# An antibody Fv against Metallosphaera MscS

The starting design is an antibody Fv that sits across strands and loops of the mechanosensitive ion channel protein MscS from Metallosphaera, possibly one domain of it. All structures here are modelled, so every effect on binding is a prediction rather than a measurement.

Target: MFEVLLGVQTDPQRIRDIFKDMVNVLEGICSPVRIGASFLCSPSPSSLITVYLAEQEMRPMYLAFRIKSKDSQDIVNFSEKINLKLKDYGVHPTLINSDSTSL

Starting design: VH: QVQLQQSGPRLVRPSQTLSLTCAISGDSVSSELAIWSWIRQSPSRGLEWLGRTLYDDEWINEYAVSVKSRITVNPDTSRNQFTLQLNSVTPEDTALYYCARMDIFTTKGGFDYWGQGTLVTVSS VL: QSALTQPASVSGSPGQSITISCTGTSSNIFNYNFVTWYQQHPDKAPKVLLYYVSRRASGVSSRFSGSKSGNTASLTISGLQAEDQADYHCSSNDGDDGIVFGGGTKLTVL

Predicted complex (target, then binder):
């Protein structure tokens, strides 16, 4: 199982606005289902995308796209598609390293 | 081939707790592409989705607003099943209860496998 | 009161086409493609016919088709046959309320 976490960090109101428009952000990629405070969708039978607002006490809020797949090419393909969609919103995702322990 | 087998009582008294079990074969309750739901059907209200459970690194539950204060859906990985618990029932909870699977990829919001149904009557 | 509105009944003769409507809101129909149609014969669980507005489930005849326009999804059955006599339900995902169903439509084949 391959996994990548993409994060979008910009002003908090912009992040919330993009999150509320997630159906359109993911158009052509997958159709999200709202599950609690997250969106969940499967763009292929081997893949899952989870979208959430990550809020931490000591860090700025960011919009997270977690992409999981049994196929590493899917990680690349869906990351690229999400990045292209986010350009239409004037924002750029960055890779978030789960190994990061910065305080 | 996925099969869902329901069990539980058919008669429950008002104010008691309704408990139903859905045993799964041909799939895993912890499958990350599956959402496990309880749905009921009555002549007056038609089909009603009650709640669901799914696994995505942790168990996530969501419940319909109309029953949210009274409902619990619990997965059981060791027995490969999930349960419905509906507290403080009234005669309005009389219905045919189904468990059902939604596959996030193939049906994308549709229920592709259903249990056999359990008719539950809430009456004194 | 169902979140999605369907006609209570429709009828048609063998060989004809009929359409069943399912009207909702922007939050459950217009903005999303999660419309699912179910066929339910008496004393049986619902069976998925179409998902994602227009995709047929495995083994479902091409006589069943689906579409969406604005806040209304439609199930069309062409070449109506006696075995099509059943109840038909639509459902969708309401982002705030989870899964919502229509009230159901009884199809009578005359």

Numbering is sequential along each chain. Heavy E32, D56 and D57 form salt bridges with a basic patch, target R66 and K68. Heavy I35, R52 and L54 gather around target I35, while heavy L33, I104 and F105 cover target L40 and the S42–P45 loop. Light F34 and Y52 lie against target S31–V33. Each mutant is compared with the template, the best design so far.

## Around the target's V33–I35 strand

Heavy R52S leaves the modelled interaction about the same. The arginine lies against target I35 and hydrogen-bonds to the R34 backbone, whereas serine holds no lasting contact. New contacts, from heavy E62 to target I35 and G36 and from light Y32 to target K20, may compensate. The template keeps arginine.

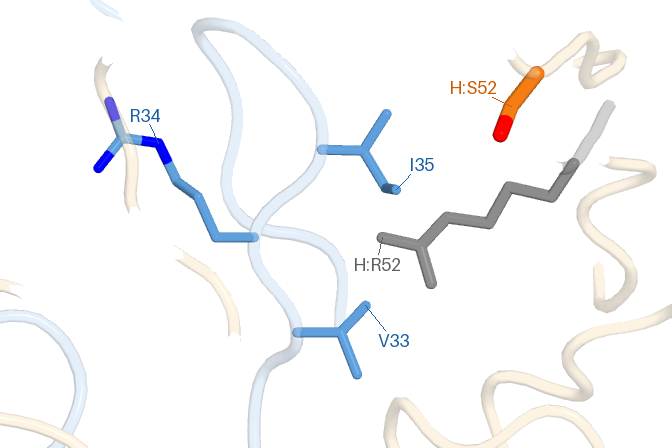
Heavy R52S beside target V33, R34 and I35, with the old side chain gray, the new one orange and target residues blue. Each close-up shows one of several predicted models, with close polar atoms joined by dashes; some don't hold up in repeat predictions, and the text doesn't count them.

Heavy I104L with light G95E is computed to be strongly favorable, and the pair enters the template. Leucine keeps target L40 and trades S42 for V33, plausibly a better hydrophobic match. Light 95 only grazes target R34 before and after, though glutamate could attract it at a distance. This mutant cannot apportion the gain between the substitutions.

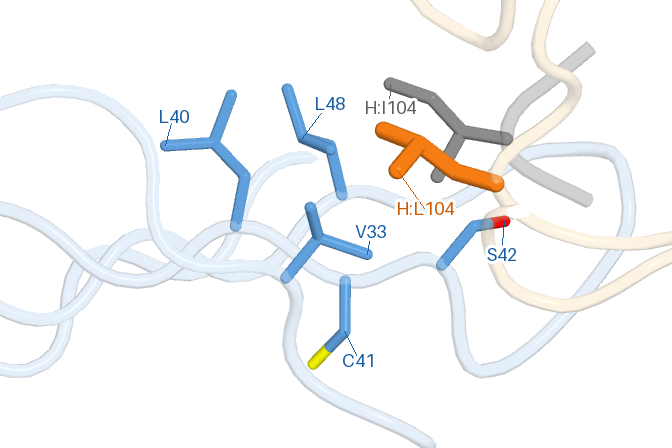
Heavy I104L among target V33, L40 and S42.

With light Y32N, the modelled interaction gets weaker. The tyrosine rests on target F39, while asparagine merely brushes target V23, so the cost is probably lost aromatic packing.

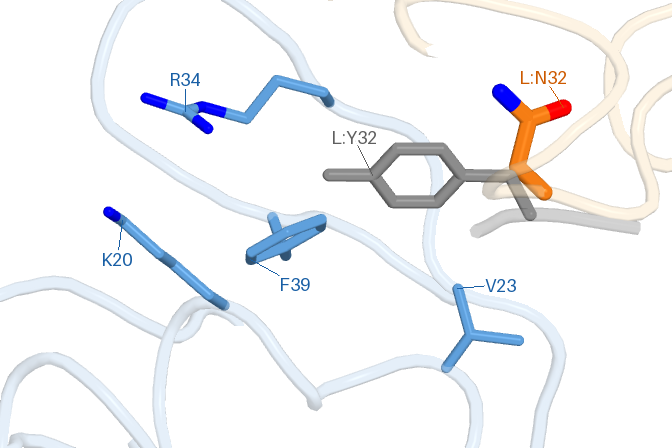
Light Y32N with target K20, V23, R34 and F39.

## The P45 loop and the basic patch

Heavy L33D is computed to be strongly unfavorable. Leucine sits against target P45, and the mutant has no reliable placement on the target. Presumably a carboxylate is a poor partner for the nonpolar proline ring.

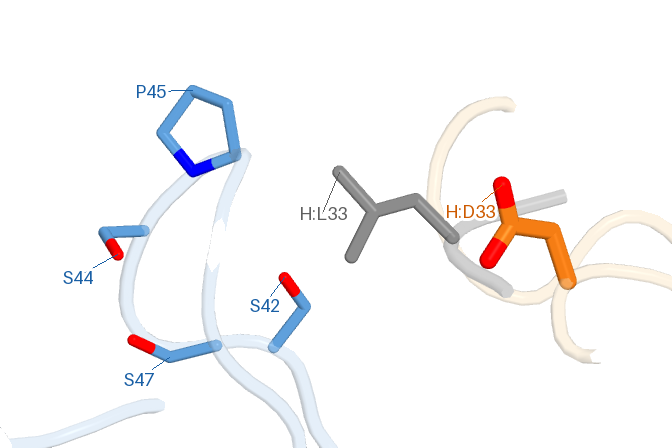
Heavy L33D by target S42, S44, P45 and S47.

Together, heavy E32Y and heavy R52E are predicted to be roughly neutral, and neither is kept. Tyrosine replaces the salt bridge to target K68 with packing against M1, S46 and L48 and a hydrogen bond to the S46 backbone. Heavy E52 lacks arginine's bond to the target R34 backbone and scarcely reaches target I35. Gains and losses may cancel, or both positions may simply be tolerant.

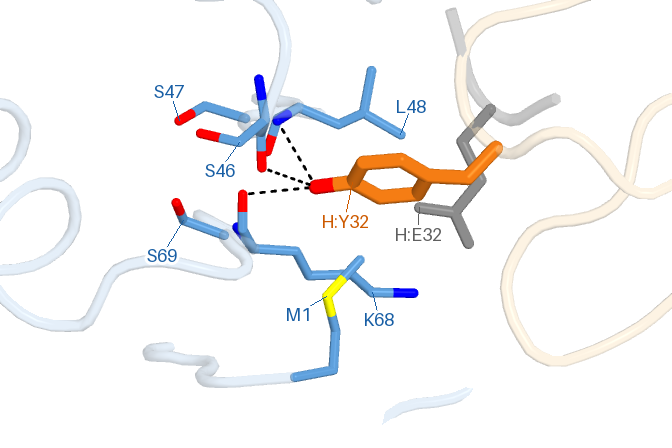
Heavy E32Y near target M1, S46, L48 and K68.

## Light CDR3 and heavy CDR2

Light E95Q weakens the modelled interaction. Both side chains only skim target R34, so direct contacts do not explain it. Because they are nearly the same shape, the likeliest difference is longer-range attraction between glutamate and the arginine.

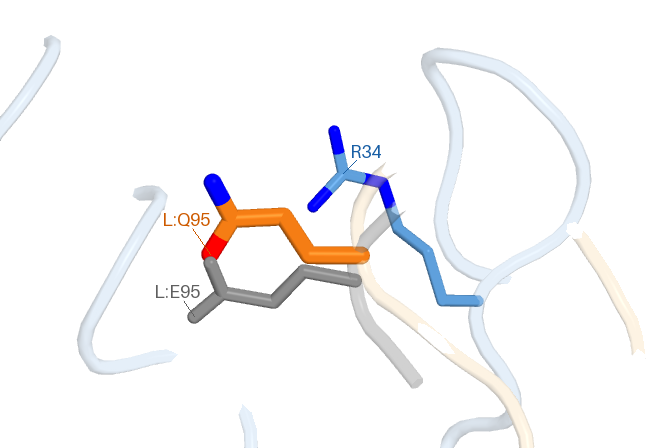
Light E95Q beside target R34.

For light N93A, the computed effect is large and unfavorable. Asparagine lies along target R34 and hydrogen-bonds to its backbone, which alanine's methyl cannot do. Light Y32 gains a hydrogen bond to target R34, apparently an inadequate replacement.

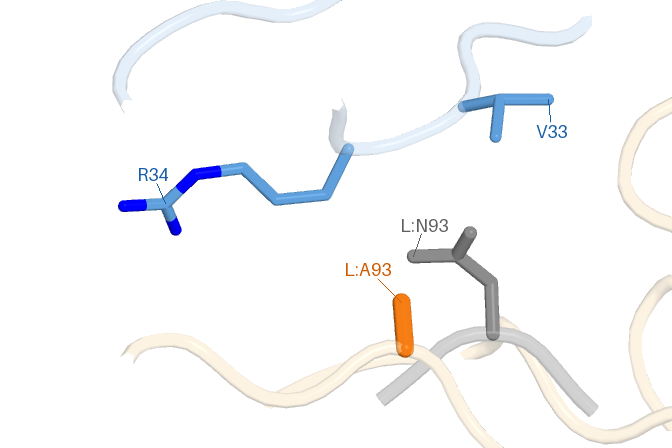
Light N93A with target V33 and R34.

Combining heavy D56W with light E95I is computed to be unfavorable. Tryptophan retains a hydrogen bond to target T50 and spreads over L40, L48 and K68, but forfeits the salt bridges to R66 and K68. Light I95 remains marginal to target R34, now without a charge. Light N93 also loses its backbone bond, and light Y32 its contact with target F39. Either substitution could be responsible.

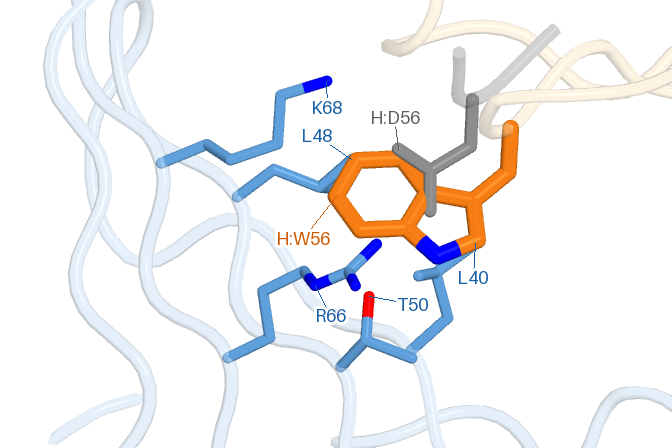
Heavy D56W among target L40, L48, T50, R66 and K68.

## Heavy CDR3 and CDR1

The modelled interaction gets much weaker with heavy G109R. Glycine just reaches target V33, and arginine adds a hydrogen bond to the target S31 backbone. However, heavy L54, D56 and K108 lose contacts with target I35, T50 and S31 respectively, suggesting that the added bulk shifts the surrounding interface.

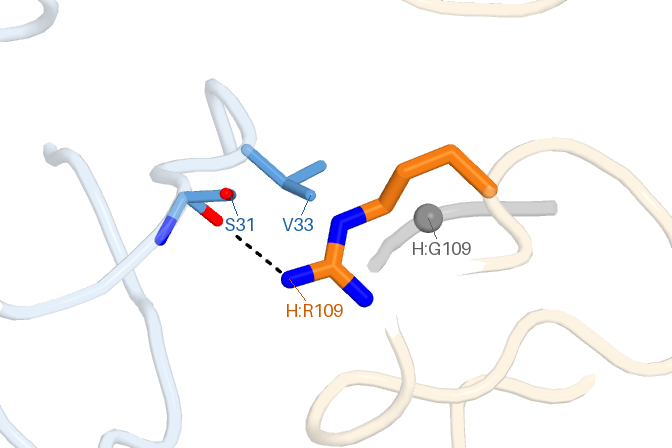
Heavy G109R near target S31 and V33.

Heavy I35L is computed to be unfavorable. Either isomer touches target I35, but in the mutant heavy L54 no longer does. The branching of the side chain seems to matter in this hydrophobic cluster.

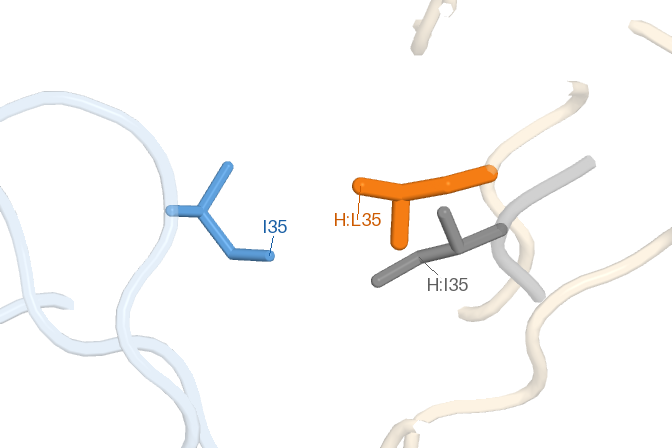
Heavy I35L against target I35.

Pairing heavy F105K with light E95S makes the modelled interaction far weaker. In the template, phenylalanine covers target S42, S44 and P45, and light E95 sits at the fringe of target R34. The mutant cannot be placed reliably. Losing the ring and losing the negative charge are both plausible costs, and they are not separated here.

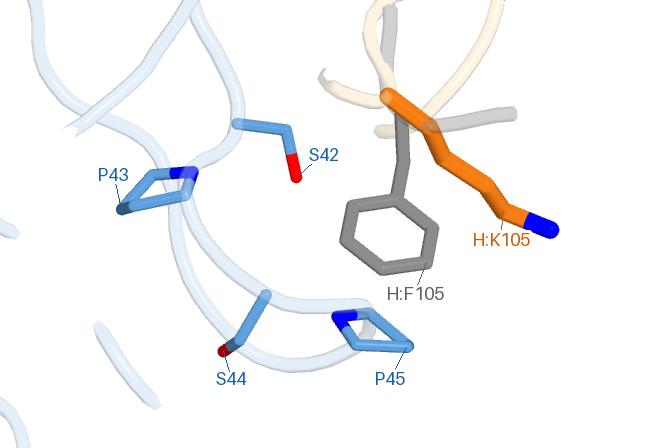
Heavy F105K at the target S42–P45 loop.

## Light CDR1

Light F34E is computed to be favorable and joins the template. Phenylalanine contacts target V23, P32 and V33, whereas glutamate lies against R34 and F39 and forms a salt bridge with R34. Charge pairing is a likely contributor, although the wider interface also adjusts. Heavy M102 reaches target V33 and light N31 and Y32 reach target K20, while heavy E32, L54 and D56 each give up an interaction.

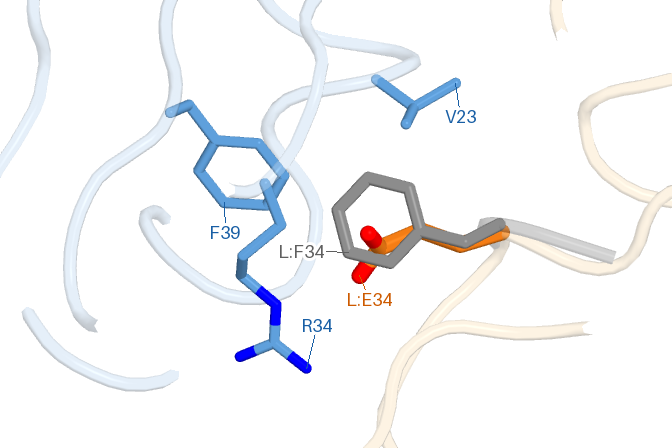
Light F34E with target V23, R34 and F39, the old binder superposed on the new pose.

Light F30G makes no appreciable difference to predicted binding and is not retained. Neither residue engages the target consistently, and losing the contact between light N31 and target K20 appears to cost little.

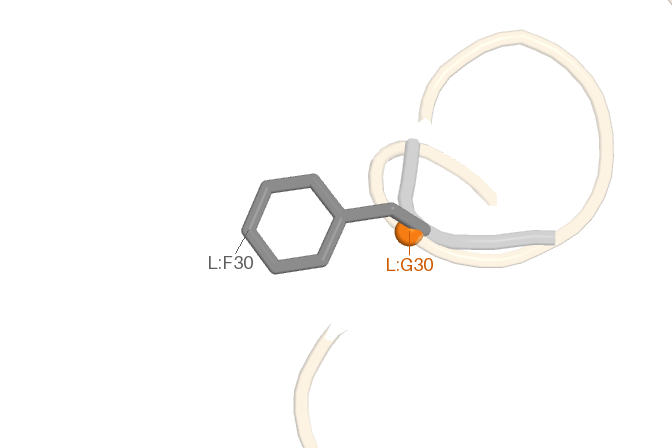
Light F30G, with no target residue near enough to draw.

## Around target S31

Light Y52P gives a weaker modelled interaction. Tyrosine nestles against target V23, S31 and P32 and hydrogen-bonds to the backbone of the latter two. Proline keeps none of this, and the salt bridge from light E34 to target R34 also goes. Gains elsewhere, including the bridge from heavy E32 to target K68, apparently fall short.

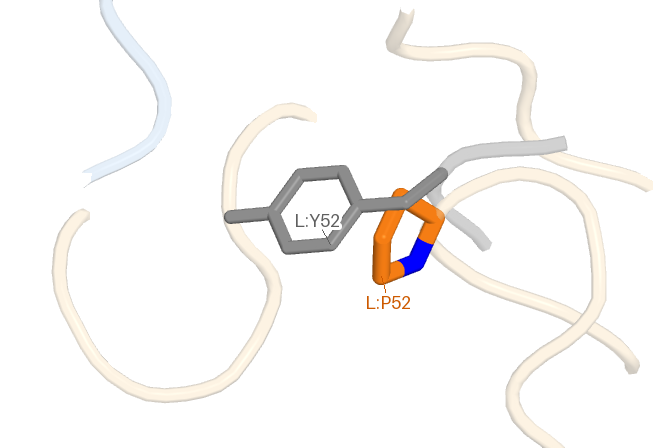
Light Y52P, the old binder superposed on the new pose, with no target residue in drawing range.

With heavy K108P the modelled interaction gets stronger, and this mutant becomes the template. Lysine hardly meets target S31, while proline settles against it and may stiffen the loop. Heavy E32, L54 and D56 recover their interactions with target K68, I35 and T50 respectively. Meanwhile heavy M102 leaves target V33, and light N31 and Y32 leave target K20.

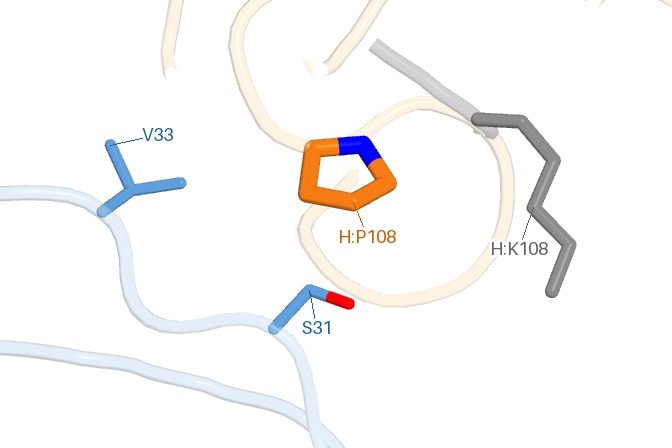
Heavy K108P by target S31 and V33, the old binder superposed on the new pose.

Light R55K is computed to be essentially neutral. Both basic side chains hydrogen-bond to target S31, which probably explains their equivalence. The template keeps arginine.

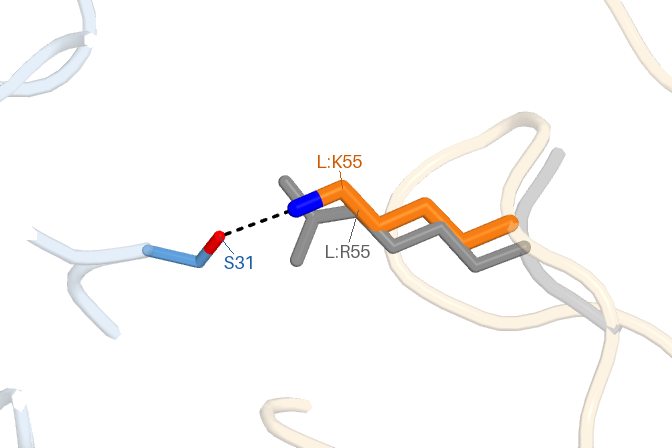
Light R55K beside target S31.

## The whole interface

The best design overall carries heavy I104L and K108P with light F34E and G95E, and its modelled interaction is far stronger than that of the start.

Final design: VH: QVQLQQSGPRLVRPSQTLSLTCAISGDSVSSELAIWSWIRQSPSRGLEWLGRTLYDDEWINEYAVSVKSRITVNPDTSRNQFTLQLNSVTPEDTALYYCARMDLFTTPGGFDYWGQGTLVTVSS VL: QSALTQPASVSGSPGQSITISCTGTSSNIFNYNEVTWYQQHPDKAPKVLLYYVSRRASGVSSRFSGSKSGNTASLTISGLQAEDQADYHCSSNDEDDGIVFGGGTKLTVL

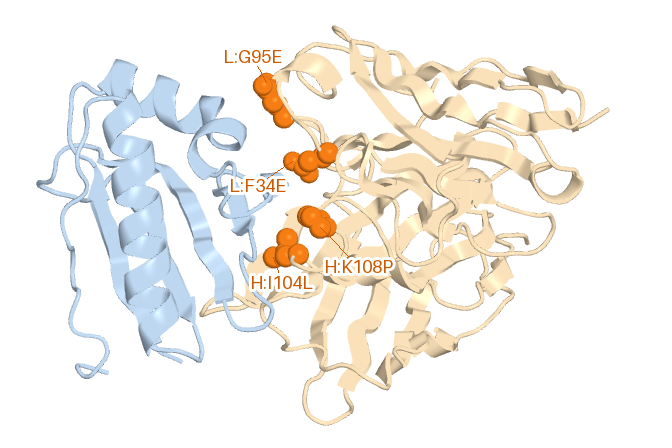
The final complex, target pale blue and binder pale orange, with side chains that differ from the start as orange spheres.

Around target R34, the predictions favor polar and acidic partners: light N93 for its backbone hydrogen bond, and glutamates at light 34 and 95. In the final model light E34 bonds to the target R34 backbone and touches V33, so its value may not rest on a fixed salt bridge. Heavy E32, D56 and D57 meet the basic patch, although heavy E32 appears replaceable.

Elsewhere they favor well-fitted nonpolar and aromatic side chains. Heavy L33 and F105 cover the target P45 loop, heavy L104 spans target V33 and L40, and heavy I35 meets target I35. Light Y32 rests on target F39, with light Y52 and heavy P108 at target S31. Heavy 52, light 30 and light 55 tolerate the substitutions tried.

The predictions argue against putting charge on the target P45 loop, adding bulk at heavy G109, changing the branching of heavy I35, neutralizing light E95, or giving up light Y32, Y52 or N93.